Client: The target is a Tll0287-like domain-containing protein from Nitrospirota: MRGLTSLALVILSLNLPLQNAALAGEQAGIPPETVANYLHAVIEADRTFYTIHVVERLQNGGGATAAENWRAKKDTLPLPAQFLIESSALSAMTGTPVRYRLISLWPINPLNAPRNTTEKAGLESLRAHPERVVTGTVTQGSETYFQAIYADRAISQSCVGCHNTHPQSAKKDFKLDEAIGGLVIEIPMGR

The starting design is a 65-residue minibinder: SQREKYIKIFEDFREKLKKTDPSDNKKIDDLWKDYYKQLSELDKKQPLEEELIELLEKMERELNQ

Structure prediction before any mutation:
Amino acid sequence: MRGLTSLALVILSLNLPLQNAALAGEQAGIPPETVANYLHAVIEADRTFYTIHVVERLQNGGGATAAENWRAKKDTLPLPAQFLIESSALSAMTGTPVRYRLISLWPINPLNAPRNTTEKAGLESLRAHPERVVTGTVTQGSETYFQAIYADRAISQSCVGCHNTHPQSAKKDFKLDEAIGGLVIEIPMGR
Amino acid sequence: SQREKYIKIFEDFREKLKKTDPSDNKKIDDLWKDYYKQLSELDKKQPLEEELIELLEKMERELNQ
């Protein structure tokens, strides 16, 4: 009977420390790199659908066109880039701390320029290697973010045509599937 | 100041848009292009900083509401 008593005490002591150690030592979440990849996949799928099946379909049928000031224009759609930017603003209104934006080395709207030298170097890297994801950490005030920058590729002739013919575009020789900019996704790290 | 120059560019542009017939797509496009040109030219001299970029993005979004 002495072995059963000793076993019961061991079970109780093992349960208490293991439960505490498991809570202290376990990572209770999805890595921010993985979260960024999931968001990128959804964001780009939705933008691709909008570009091809809404913008191009209606433009080819003569029913609508895409333009920067679409809200003030009759029969006008947001540009695919504005679809993404407007969606990110709506997402931010939910109070989510995740943020995303488009940047370019040759922005049509100057506000879409890279915000610092790190983002500029990231875009330059993605032009050479658009299959890569540029990752790092950034600090803004007391907040630390995991930053991922994905190539923003010209996925349709509508994207290529808009950039190459726009009077404010500094670069007018983009090709299909070329990196025209970058999608920046920033995930708070709580540090 | 730099901030005041950028805000004035936006406010002048907003006033021109308000006076423009919403169906005049050509004139609206020309106003946006002129606004972007003014931002780009000032940015070469007095580079935009992140907080001002965020403010101007918010102001542009509100204009399109």

How does it sit on the target?

Consultant: All the structures and binding effects we discuss are computed, not measured. The binder uses its second and third helices. On helix 2, D29 forms a salt bridge with target K73, W32 rests against target N69, and Y36 nestles among target E68, I108, N109, P110 and Q168. Helix 3 covers target L111, while its E50, E54 and E57 all pair with target R115.

Client: The first round tries D to M at position 29, K to F at position 33 and E to S at position 50. What happens?

Consultant: It ranks worse than the start. Binder D29 and E50 lose the charges that pair with target K73 and R115, and a ring replaces the lysine beside target P167 and Q168. The lost salt bridges may matter, but the variant has no reliable placement to confirm it.

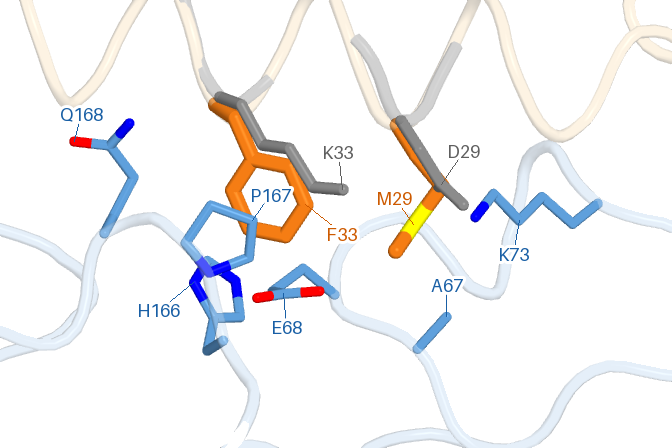
K to F at position 33 and D to M at position 29, overlaid on the earlier pose, with old side chains gray, new ones orange and target residues, including K73, P167 and Q168, blue. Throughout, dashed lines are the polar contacts of just the one model drawn; the discussion ignores those that don't recur across predictions.

Client: What about E to W at position 54?

Consultant: Predicted affinity is lower. This helix 3 glutamate pairs with target R115, and a bulky, neutral tryptophan cannot replace that salt bridge. This is a plausible cause, though the new contacts are uncertain.

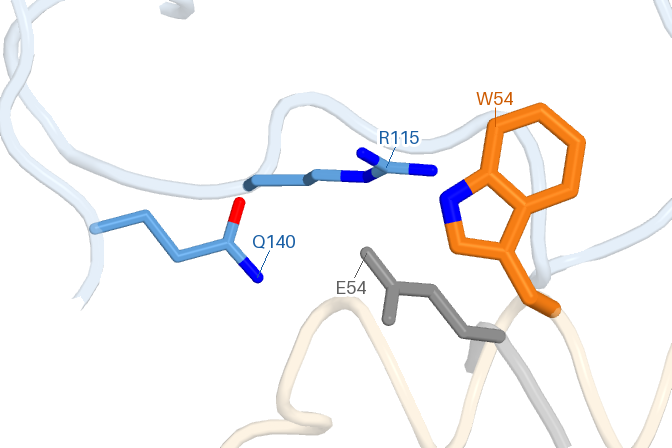
E to W at position 54, with target R115 and Q140.

Client: And I to V at position 28, K to F at position 33 and E to D at position 50?

Consultant: That variant is less likely to bind, by the model, so the start remains the running best. The side chains meeting target N69 and R115 both shorten, and the one beside target P167 and Q168 turns aromatic. Without a dependable pose, I cannot separate their effects.

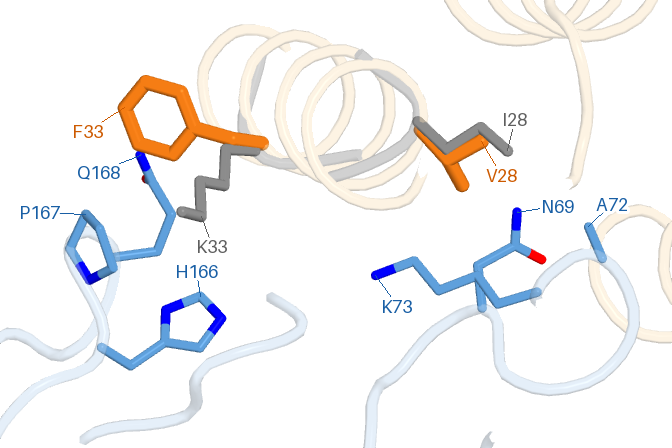
K to F at position 33 and I to V at position 28, overlaid on the earlier pose near target N69, P167 and Q168.

Client: How does E to Q at position 57 fare?

Consultant: It ranks far better and becomes the running best. On helix 3, glutamine stays against target L111 and exchanges the salt bridge to target R115 for a hydrogen bond to the L111 backbone. Binder E50 also gains a salt bridge with target R99. An amide can donate a hydrogen bond where a carboxylate cannot, and it may also ease the crowding of negative charges.

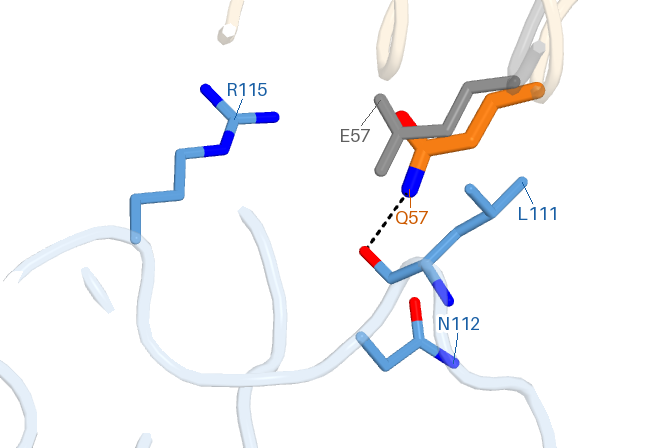
E to Q at position 57, with target L111, N112 and R115.

Client: Next come K to E at position 33, S to G at position 40 and R to K at position 61.

Consultant: Together they are predicted to be deleterious. Binder R61, on helix 3, hydrogen-bonds through its backbone to target R71 and touches target E86 and A89; lysine keeps only A89. Binder E50 also loses target R99, and new contacts with target P167, L111 and R115 apparently fail to compensate. Glycine only grazes target P110, as serine does, but may loosen helix 2.

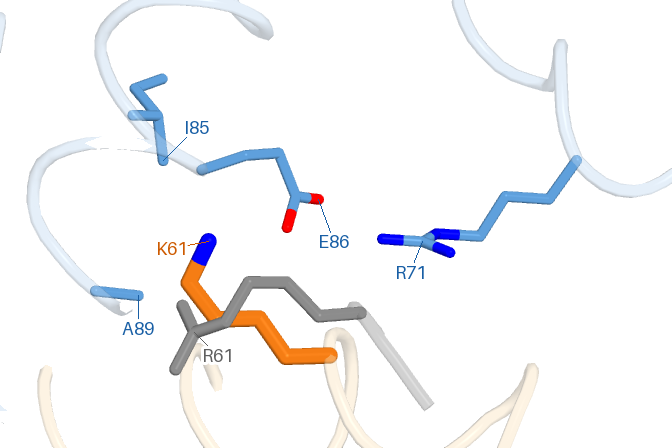
R to K at position 61, with target R71, E86 and A89.

Client: What does E to R at position 50 do?

Consultant: It lowers predicted affinity. The glutamate pairs with target R99 and R115, though it lies near the acidic target E186. Arginine pairs with E186 and hydrogen-bonds to target Q140, but brings positive charge close to target R101 and R115. Repulsion and the lost salt bridges probably outweigh the gains.

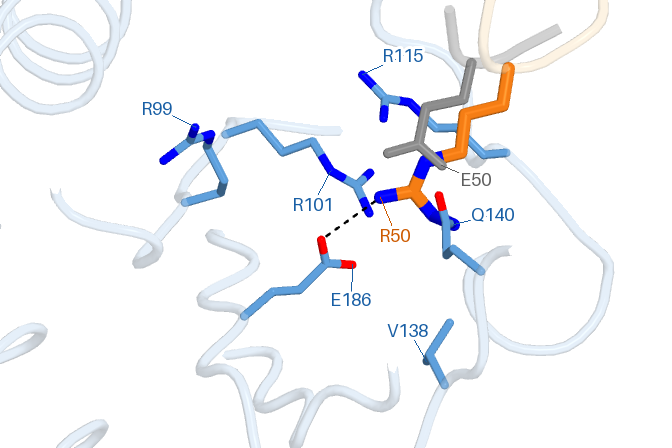
E to R at position 50, with target R99, R101, R115, Q140 and E186.

Client: This round combines W to Y at position 32, K to A at position 33, L to Q at position 42 and Q to E at position 57. How does it compare?

Consultant: It ranks better, and all four substitutions carry forward. Binder Y32 keeps target N69 and adds A72. Nearby, binder I28 settles against target A72 and K73, and binder P22 gains a backbone hydrogen bond with target K74. Binder A33 lets go of target Q168, and position 42 makes no lasting contact either way. Binder E57 regains target R115, while E50 loses target R99 and N64 loses its packing against target R71. Since glutamine at 57 is favored when tried alone, the helix 2 substitutions may be offsetting its reversal, but none is isolated.

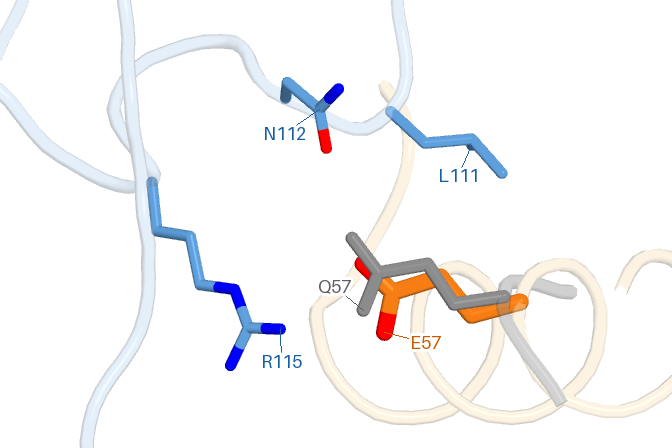
Q to E at position 57, with target L111, N112 and R115.

Client: What of N to R at position 25, Y to H at position 36 and L to M at position 39?

Consultant: Predicted affinity is far lower, and no trustworthy pose emerges. In the running best, Y36 hydrogen-bonds to target E68 and covers target I108, N109 and P110, while L39 lies on target P110 and L111. Histidine may be too short to do the same, and arginine at 25 could repel the neighboring target K73.

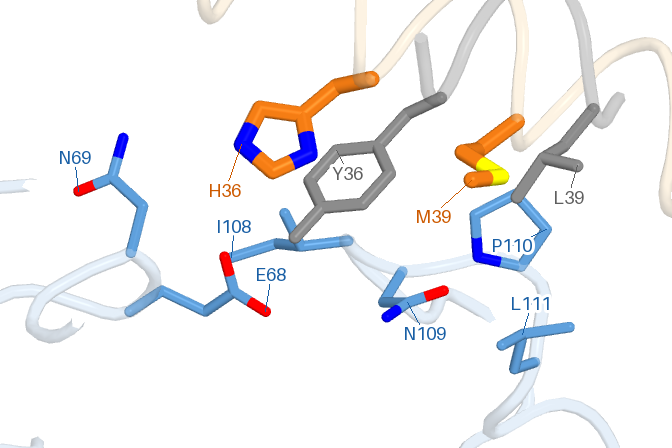
Y to H at position 36 and L to M at position 39, overlaid on the earlier pose near target E68, P110 and L111.

Client: And I to E at position 28?

Consultant: By the model, that design is far less likely to bind. The helix 2 isoleucine fits against target A72 and K73. Where glutamate would sit is unclear, but the result suggests this spot needs nonpolar packing more than another charge near the lysine.

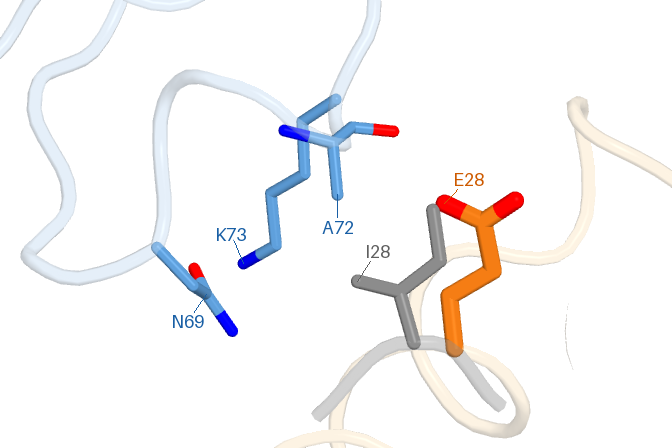
I to E at position 28, overlaid on the earlier pose near target N69, A72 and K73.

Client: How about N to D at position 25, D to M at position 43 and E to D at position 50?

Consultant: Predicted affinity is higher, making this the running best. On helix 2, M43 reaches target P110, where aspartate has no stable contact, and D25 stays against target K73, now with a complementary charge. The shorter binder D50 gives up its bonds to target R115 and Q140, and binder I53 slips off target L111. The helix 2 gains plausibly outweigh those losses, though the credit belongs to the set.

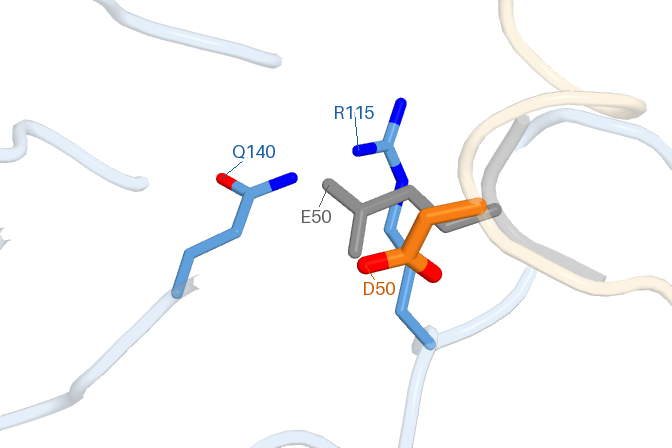
E to D at position 50, with target R115 and Q140.

Client: Next are A to I at position 33, M to F at position 43 and E to D at position 60.

Consultant: They rank far worse, with no clear binding arrangement. Binder E60, on helix 3, hydrogen-bonds to target N109, and aspartate may fall short. Isoleucine adds bulk where A33 now touches target Q168, and a rigid ring may fit target P110 less well than flexible methionine. Any of these could contribute.

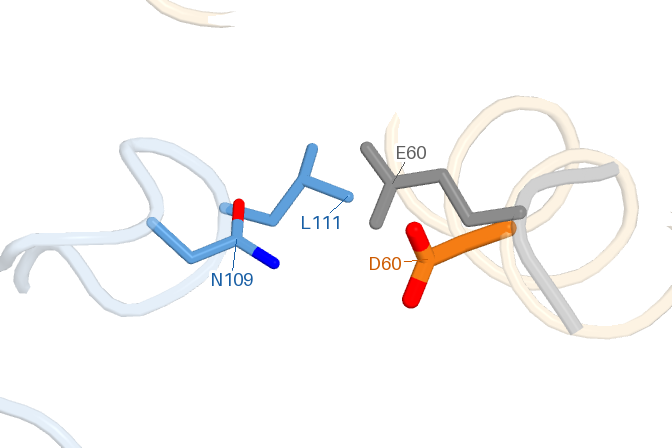
E to D at position 60, with target N109 and L111.

Client: What follows from L to P at position 17, D to Y at position 25, D to S at position 29 and L to E at position 63?

Consultant: The set is predicted to be strongly deleterious. Proline could disrupt helix 1 where L17 meets target A72, and both binder aspartates beside target K73 disappear, including D29, which also hydrogen-bonds to target N69. Binder L63, in a loop, only brushes target R71. The variant cannot be placed reliably, so the cause stays open.

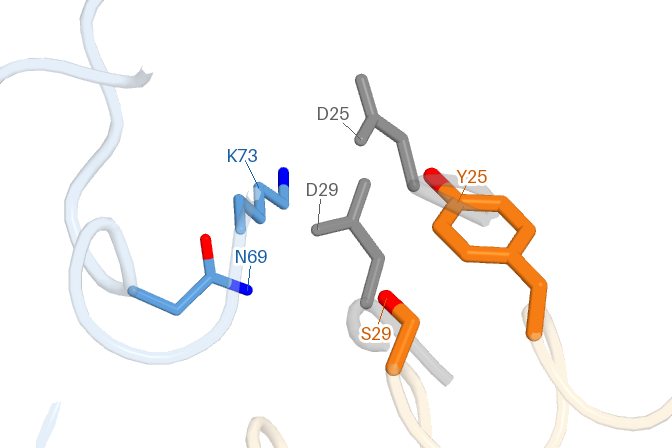
D to Y at position 25 and D to S at position 29, overlaid on the earlier pose near target N69 and K73.

Client: What does Y to R at position 36 give?

Consultant: Far lower predicted affinity. Arginine replaces the hydrogen bond to target E68 with a salt bridge and still touches target I108, N109 and P110, so the contacts alone do not explain the drop. Perhaps the flat tyrosine ring fills this site better than a flexible, charged chain.

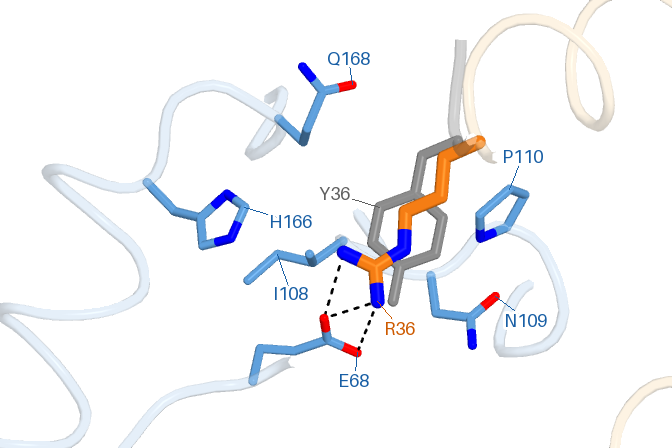
Y to R at position 36, with target E68, I108, N109 and P110.

Client: And D to K at position 25, D to E at position 29, A to F at position 33 and E to N at position 49?

Consultant: This round ranks far worse, and its pose is unresolved. Lysine at 25 could repel target K73, the longer acid at 29 may misalign the bonds to target N69 and K73, and phenylalanine adds bulk by target Q168. Binder E49, in a loop, has no consistent contact to lose.

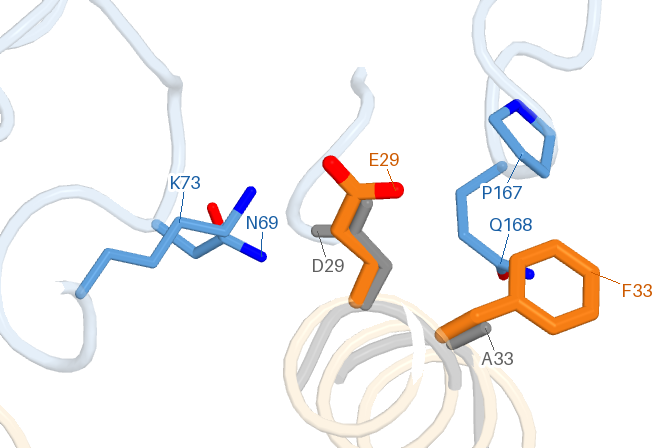
D to E at position 29 and A to F at position 33, overlaid on the earlier pose near target N69, K73 and Q168.

Client: How does P to K at position 22 compare?

Consultant: It is predicted to be about neutral, so the running best keeps proline. Lysine in this loop adds contacts with target A72 and K73 and preserves the hydrogen bond to target K74. That bond joins two backbones, which may explain why either side chain serves.

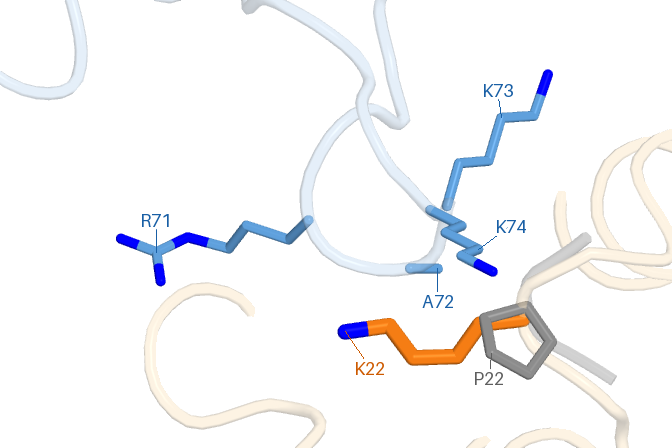
P to K at position 22, with target A72, K73 and K74.

Client: What about A to F at position 33, M to L at position 43, I to Y at position 53 and R to K at position 61?

Consultant: The model makes this variant far less likely to bind. All four positions keep their partners, and binder Y53 adds target L111, but binder E54 loses its salt bridge with target R115. The larger ring next door may disturb that pairing, though the contacts hardly account for so large a drop.

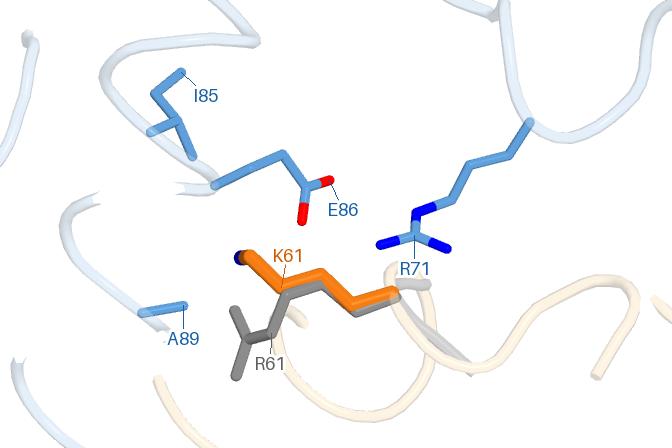
R to K at position 61, with target R71, E86 and A89.

Client: Which design comes out best overall?

Consultant: The one from round ten, which ranks far better than the start: SQREKYIKIFEDFREKLKKTDPSDDKKIDDLYADYYKQLSEQMKKQPLEDELIELLEKMERELNQ

It carries D25, Y32, A33, Q42, M43 and D50, with position 57 back at its original glutamate.

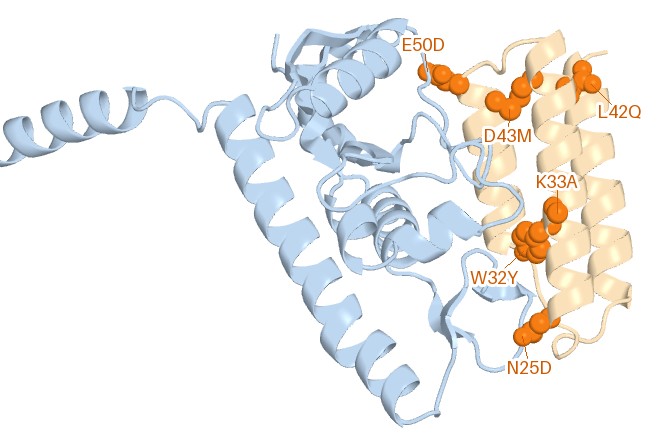
The whole final complex, with the target pale blue, the binder pale orange and side chains that differ from the start as orange spheres.

Client: So what does this target want from a binder?

Consultant: The predictions favor nonpolar packing over target P110 and L111, supplied by binder L39, M43 and L56, with tyrosine at 36 also reaching target E68. Near target N69, A72 and K73, they favor hydrophobic I28, aromatic Y32 and aspartates at 25 and 29. Single substitutions make the strongest case for Y36 and I28.

On helix 3, they favor an acid at 54 for target R115, and the best design keeps E60 for target N109 and R61 against target E86 and A89. Glutamate at 57 pairs with R115 too, although glutamine ranks far better in the only isolated comparison.

They argue against charge at 28, arginine at 36 or 50, and tryptophan at 54. Positive residues at 25, bulky hydrophobic ones at 33 and lysine at 61 also look best avoided, though that evidence comes only from combined substitutions.